Designing a nanobody against ribonuclease P protein component 1

The target is ribonuclease P protein component 1 from Methanocorpusculaceae.

Target sequence: MITPQNILRHELIGLLVSVESSPNRYEEGISGVIVDETRNTLRIHTGNGIKCLEKQCKLLRVTLPDSVQVIIDGNALSVSPTRRVSMRVSPYRKV

Starting nanobody, numbered sequentially along the chain: EVQLVESGGGVVQPGRSLRLSCAASGFTVSDYDMHWVRQAPGKGLEWIGNIGDSGKTYYNPSLKSLVTISRDDSTNTLYLQMNSLRAEDTAIYYCARVAVSPSDGFYWGKGTLVTVSS

Computed backbone of the complex, before any changes:
């Protein structure tokens, strides 16, 4: 069961995501389901097809199956999912 | 109030077909990017596919020949047709609404359990 407290211990594949902020403002609001993750990138299926995004310097809004939202710093995701499980993350942010 | 309610799950024999429904309220299904995602017991989430507001569909390559996503605007319902079911298709199946603009909310359905068992 994925929760805000364990989200970095899980692979992000399958979660609803949007780009909350990005240095490239044309990326803001890109939304979909994460379908692939590498060390440095996410691939997201949107209504208009697949988008490949670098994790660095972005804030990502992730919506969990229980409808709880988590804001994740993309820089914190720039390690493999295995290494991420030892990291602590808070906070859940509401919009 | 936005709600998504999946139905049509249950116990089904291997090799059979099943159609799941996702009844939507509080919004028009055809205005949004709608996805199906599943989670097998003890496993992570797996994306099945989506239908965008344009009506264009995309599927997980590993499932592409086995599933079809459609919608019916007259009943405001999203469908997932699954064929040739196998034990590994046992999962909770969720529908989800994804935002098409920055002000939109994201919503998960409650899920429906499909058990493929002989």
């Amino acid at each position: 069961m994925i929760t805000p407290q364990n989200i970095l211990r899980h692979e992000l594949i399958g979660l609803l995501v949007s780009v909350e902020s990005s240095p490239n403002r044309y990326e803001e609001g890109i939304s979909g389901v994460i379908v692939d993750e590498t060390r440095n990138t996410l691939r997201i299926h949107t209504g208009n097809g697949i988008k490949c995004l670098e994790k660095q310097c972005k804030l990502l809004r992730v919506t969990l199956p229980d409808s709880v939202q988590v804001i994740i710093d993309g820089n914190a995701l720039s390690v493999s999912p295995t290494r991420r499980v030892s990291m602590r993350v808070s906070p859940y942010r509401k919009v | 109030e936005v709600q998504l309610v999946e139905s049509g799950g249950g116990v089904v024999q291997p090799g059979r077909s099943l159609r799941l429904s996702c009844a939507a309220s509080g919004f028009t299904v055809s205005d949004y990017d709608m996805h199906w995602v599943r989670q097998a017991p003890g496993k992570g989430l797996e994306w099945i596919g989506n239908i965008g507001d344009s009506g264009k569909t995309y599927y997980n390559p590993s499932l592409k020949s086995l599933v079809t996503i459609s919608r019916d605007d007259s009943t405001n319902t999203l469908y997932l047709q699954m064929n040739s079911l196998r034990a590994e298709d046992t999962a909770i199946y969720y529908c989800a609404r994804v935002a098409v603009s920055p002000s939109d909310g994201f919503y998960w359905g409650k899920g429906t359990l499909v058990t493929v068992s002989s």

All structures and binding outcomes here are computer predictions, and none has been measured.

The first mutant changes Y to M at position 107, in the binder's CDR3, and the modelled interaction gets much weaker. Y107 only grazes target L16, yet the mutant cannot be placed reliably on the target. So slight a contact does not explain the loss. The starting design remains the template, the best design so far and the base for the next edit.

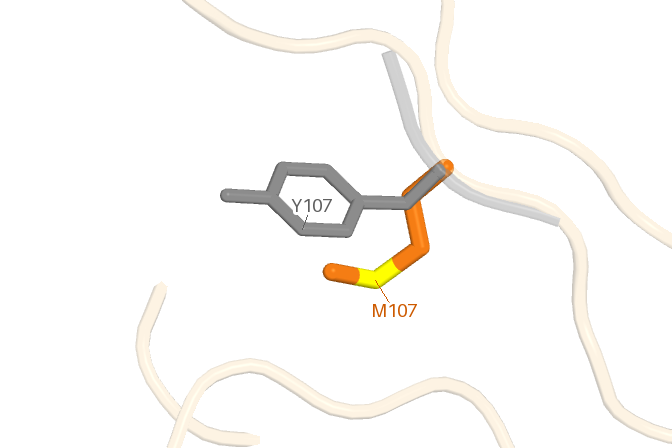
Y to M at position 107, with the old side chain gray and the new one orange; target residues, blue in close-ups, are too distant to appear here. In every panel, a dashed line is a polar contact in that particular model; the description keeps to bonds found in a majority of the models.

Next come H to W at position 35, N to S at 50 and F to W at 106, which together are expected to reduce affinity sharply. In the template, H35 of CDR1 rests on target V33, N50 of CDR2 hydrogen-bonds to the backbone of target T46, and F106 of CDR3 covers target L16, V17, S18, S31 and T63. The mutant has no dependable binding pose. Crowding by the tryptophans or loss of the hydrogen bond could be responsible.

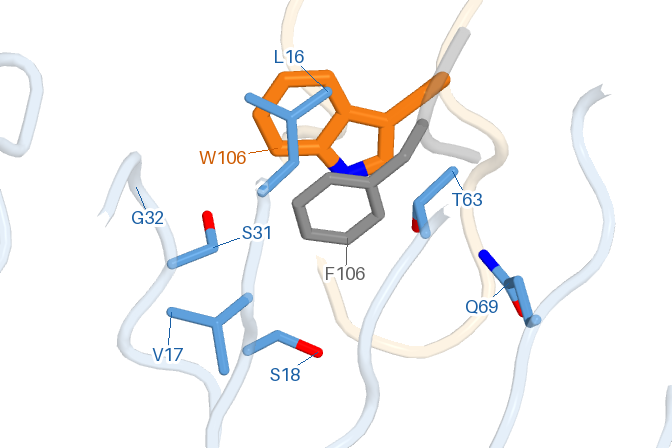
F to W at position 106, with target L16, V17, S18, S31 and T63.

Changing S to K at position 101 leaves predicted affinity about the same. Neither side chain at this CDR3 position keeps a contact with the target, so the added charge seems to have no partner. The edit is not kept.

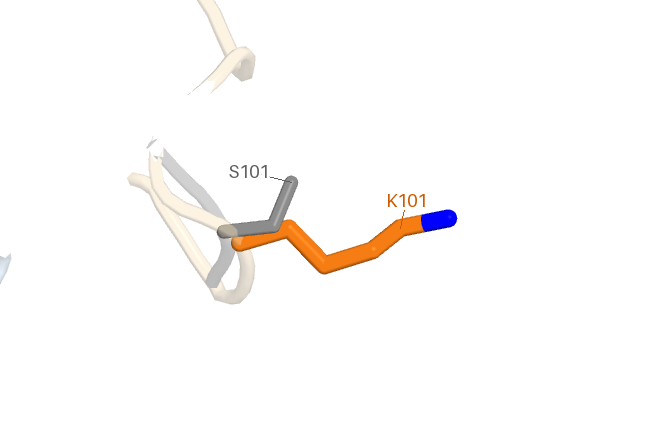
S to K at position 101, with no target residue close enough to draw.

With F to L at position 106, the modelled interaction gets stronger. Leucine still lies against target L16, V17 and T63 but gives up S18 and S31. Elsewhere, binder Y94 now meets target P65, binder P102 meets target G29, and the backbone of binder A99 hydrogen-bonds to target S31. Removing the large ring may let CDR3 settle better against these strands. This mutant becomes the template.

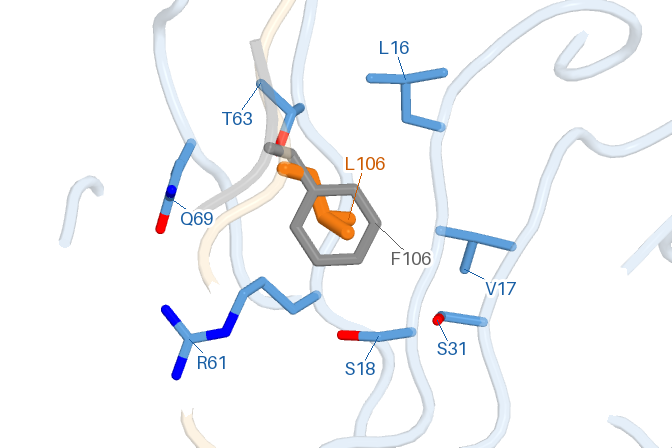
F to L at position 106, with target L16, V17, S18, S31 and T63.

The edit V to H at position 98 is expected to reduce affinity greatly. This CDR3 valine sits against target S31 and G32, and with histidine no convincing complex emerges. Glycine has no side chain, so the valine lies close to the target's backbone, where a larger, polar ring probably lacks room.

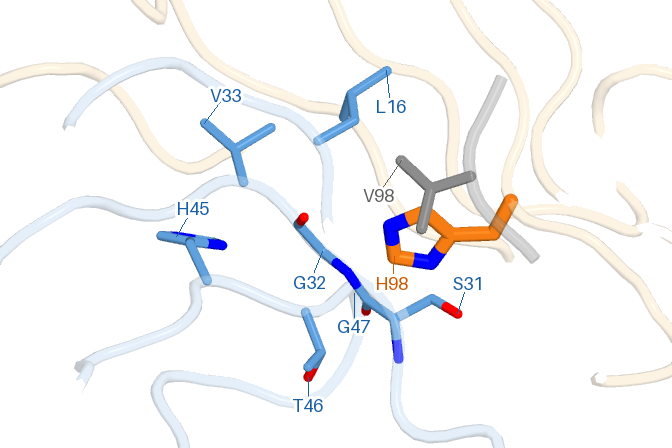
V to H at position 98, with target S31, G32 and V33.

Combining S to D at position 54, D to E at 104 and L to F at 106 makes the modelled interaction far weaker. Binder S54 and D104 have no lasting target contacts, while L106 rests on target L16, V17 and T63. The mutant's placement is uncertain. Restoring phenylalanine undoes the earlier gain, but the starting design docks with that residue, so it is unlikely to be the whole explanation.

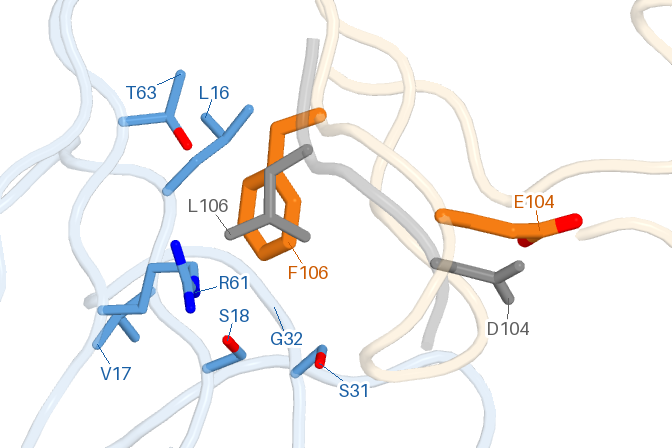
L to F at position 106 and D to E at 104, with target L16, V17, S18 and T63.

A mutant with Y to Q at position 58, A to S at 99 and P to Y at 102 is predicted to bind much more weakly. In the template, Y58 of CDR2 lies across target H45, N48 and G49, while A99 and P102 reach target S31 and G29. No reliable pose survives. Glutamine lacks tyrosine's broad ring, but the CDR3 edits could matter just as much.

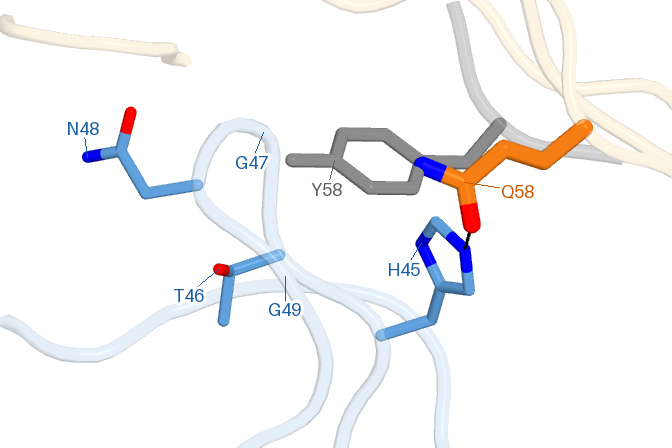
Y to Q at position 58, with target H45, N48 and G49.

After N to Y at position 50, G to Y at 52 and R to F at 97, expected affinity falls steeply. Binder N50 hydrogen-bonds to the backbone of target T46, whereas G52 and R97 merely brush target G47 and L16. The mutant finds no settled position. Large rings in place of small CDR2 residues may crowd the target loop, though no single edit can be blamed.

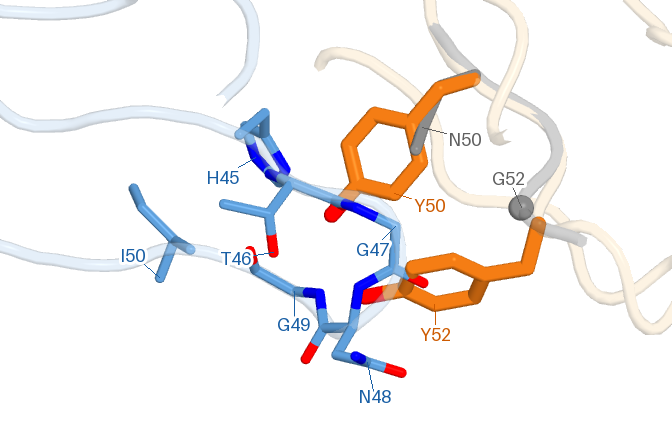
N to Y at position 50 and G to Y at 52, overlaid on the template's pose, with target H45 through I50.

The modelled interaction is essentially unchanged by Y to F at position 32. This CDR1 ring has no persistent target contact with or without its hydroxyl. Binder Y94 loses touch with target P65, which suggests that this contact matters little. The template keeps Y32.

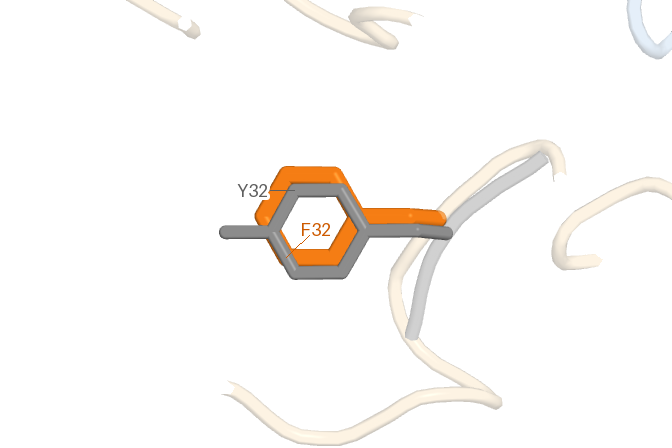
Y to F at position 32, with no target residue within drawing range.

Together, Y to E at position 58, V to P at 98 and Y to L at 107 are expected to reduce affinity severely. They replace the ring on target H45, N48 and G49, the valine on target S31 and G32, and a faint contact with target L16. The resulting pose is unreliable. Proline may distort CDR3, and glutamate puts a charge where a ring had packed, but these effects cannot be separated.

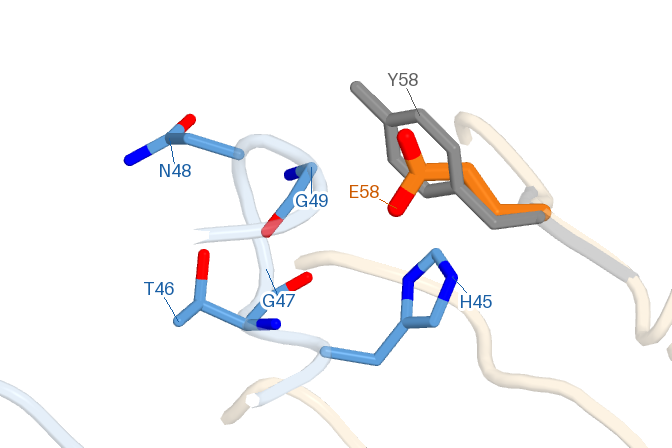
Y to E at position 58, overlaid on the template's pose, with target H45, N48 and G49.

The same sites now take Y to H at position 58, V to T at 98 and Y to I at 107, and the modelled interaction again gets much weaker. Histidine still offers a ring to the target loop, and threonine offers roughly valine's shape to target S31 and G32, yet no trustworthy pose results. Both are more polar than the residues they replace, which may matter, as may the edit at 107.

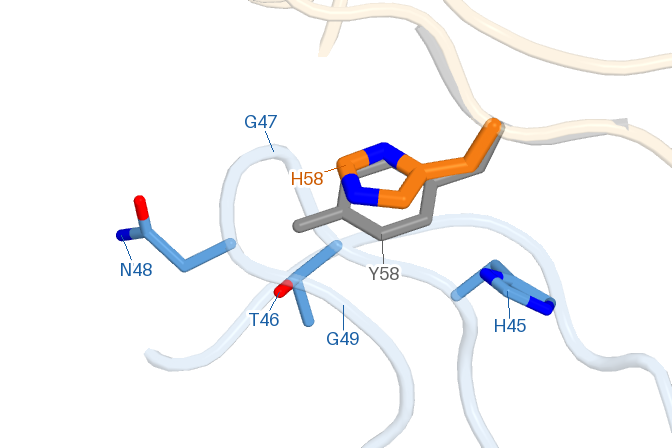
Y to H at position 58, overlaid on the template's pose, with target H45, N48 and G49.

On its own, H to M at position 35 causes a large drop in predicted affinity. The template's histidine nestles against target V33 and H45, and the methionine mutant cannot be docked with confidence. A flexible nonpolar chain apparently cannot stand in for this compact polar ring.

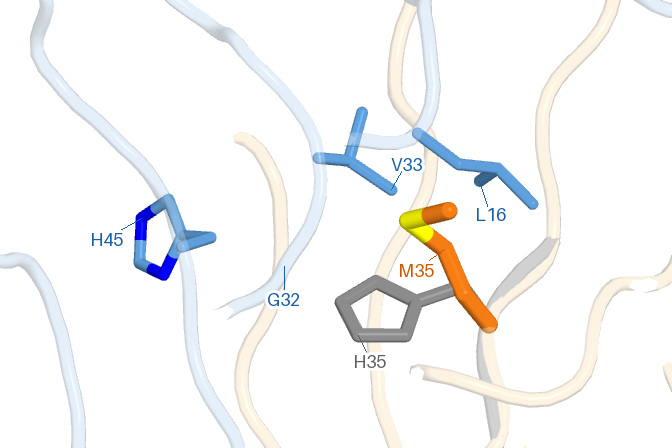
H to M at position 35, overlaid on the template's pose, with target V33 and H45.

With D to G at position 33, G to N at 52 and Y to W at 107, the modelled interaction weakens greatly. Binder D33, in CDR1, touches target G47 and hydrogen-bonds to its backbone, while G52 and Y107 only skim target G47 and L16. The mutant has no clear binding mode. Losing the aspartate side chain is one plausible cause, and added bulk at the other positions is another.

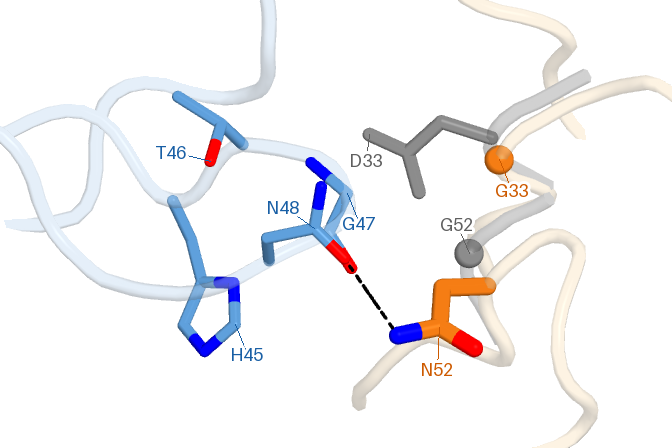
D to G at position 33 and G to N at 52, with target H45, T46, G47 and N48.

The combination of S to K at position 101, L to N at 106 and Y to M at 107 is expected to enhance affinity. N106 stays against target L16, leaves V17 and T63, and hydrogen-bonds to target S18, whose hydroxyl is a natural partner for an amide. K101 has no stable contact, and M107 grazes target L16 as tyrosine did. The gain comes although binder Y94 and A99 lose their contacts with target P65 and S31. The new hydrogen bond is a likely contributor, but this mutant does not isolate it. All three edits enter the template.

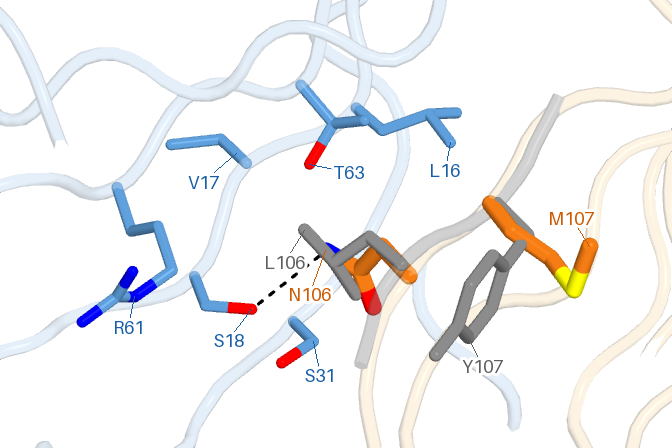
L to N at position 106 and Y to M at 107, with target L16, V17, S18 and T63.

Introducing H to W at position 35, Y to S at 58 and R to M at 97 leaves the modelled interaction far weaker. W35 still meets target V33 and H45, and M97 still brushes target L16, but S58 reaches only target H45 and leaves N48 and G49 uncovered. Binder D33, V37 and W47 also lose packing against target G47, V33 and H45, respectively. Serine may be too small to span the loop, and tryptophan may push its neighbours away from the target.

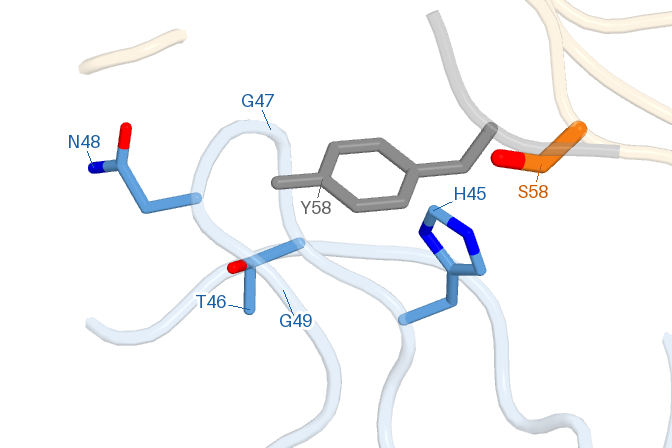
Y to S at position 58, with target H45, N48 and G49.

The single edit N to I at position 106 is expected to reduce affinity substantially. Isoleucine contacts target L16, V17 and T63, as leucine did, but its side chain cannot hydrogen-bond to S18. The wider interface also shifts, gaining contacts at target P65 and L16 while losing some at H45, V33 and G14. A polar partner for target S18 appears to be worth more here than extra nonpolar packing.

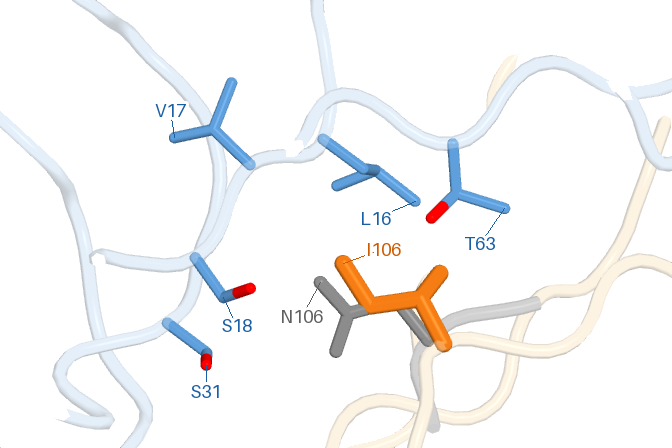
N to I at position 106, with target L16, V17, S18 and T63.

When the binder takes D to Y at position 33, H to Y at 35 and R to Q at 97, the modelled interaction gets much weaker. Y33 stays on target G47 but trades the backbone hydrogen bond for one to target N48. Y35 lies on target G32 and V33 and bonds to the backbone of target H45. Q97 remains marginal at target L16, and binder V37 parts from target V33. New hydrogen bonds thus do not guarantee a gain, perhaps because the larger rings disturb the surrounding fit.

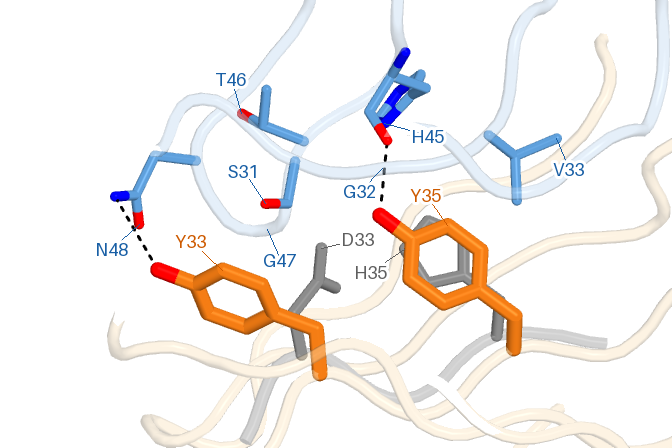
H to Y at position 35 and D to Y at 33, with target G32, V33, H45, G47 and N48.

Making Y to F at position 32, K to S at 101 and M to Y at 107 has little effect on expected affinity. Positions 32 and 101 still lack steady contacts, and 107 still just reaches target L16. The template is kept. Since the edit at 32 was neutral alone, and reversing the other two costs nothing apparent, N106 most likely accounts for the earlier gain.

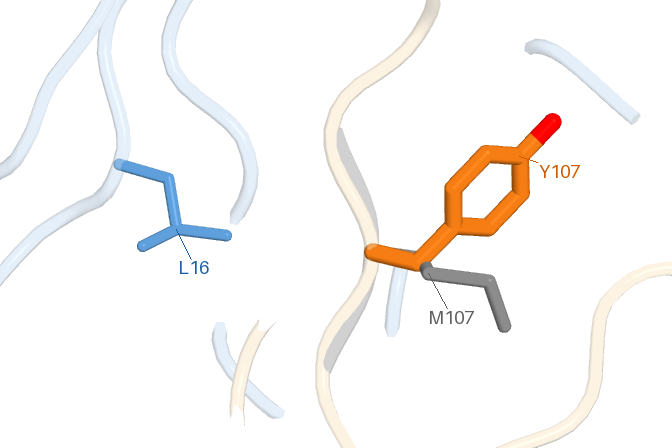
M to Y at position 107, with target L16.

The best design overall differs from the start by S to K at position 101, F to N at 106 and Y to M at 107. Its modelled interaction is far stronger than the starting one, and its interface is predicted with confidence.

Final sequence: EVQLVESGGGVVQPGRSLRLSCAASGFTVSDYDMHWVRQAPGKGLEWIGNIGDSGKTYYNPSLKSLVTISRDDSTNTLYLQMNSLRAEDTAIYYCARVAVKPSDGNMWGKGTLVTVSS

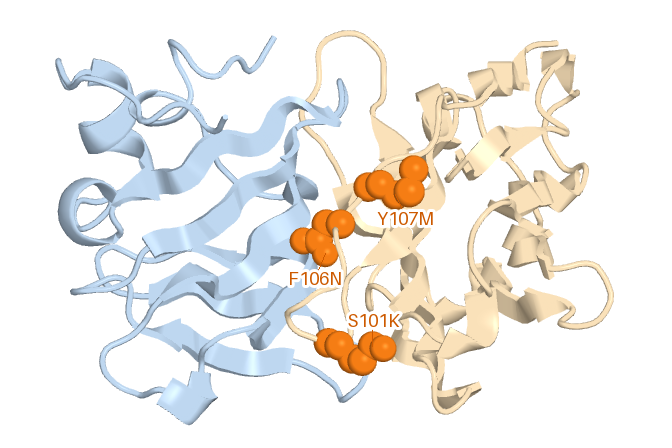
The final complex, with the target pale blue, the binder pale orange and the side chains that differ from the start as orange spheres.

For this target, the predictions favor a small polar side chain at binder position 106, where asparagine can rest on target L16 and hydrogen-bond to S18. Leucine is preferred to phenylalanine there, but neither it nor isoleucine matches asparagine. Single edits also support a compact valine at 98, against target S31 and G32, and histidine at 35, against target V33 and H45. Along target H45 to G49, the favored design uses the short polar D33 and N50 to bond to the backbone and the aromatic Y58 to cover the loop, although these were only changed in combinations.

The binder's framework supplies nonpolar and aromatic surface, with V37 and W47 around target V33, L45 on target G14 and L15, and W108 on target L15, L16 and T63 to P65, where it also bonds to the backbone. These residues were never edited, so their role is inferred from contacts alone. Binder positions 32 and 101 tolerate the edits tried, while 107 depends on context: methionine is costly in the starting design but acceptable beside N106. The predictions argue against histidine at 98, methionine at 35, and combinations that crowd large rings into positions 33, 35, 50 and 52 or remove the tyrosine at 58.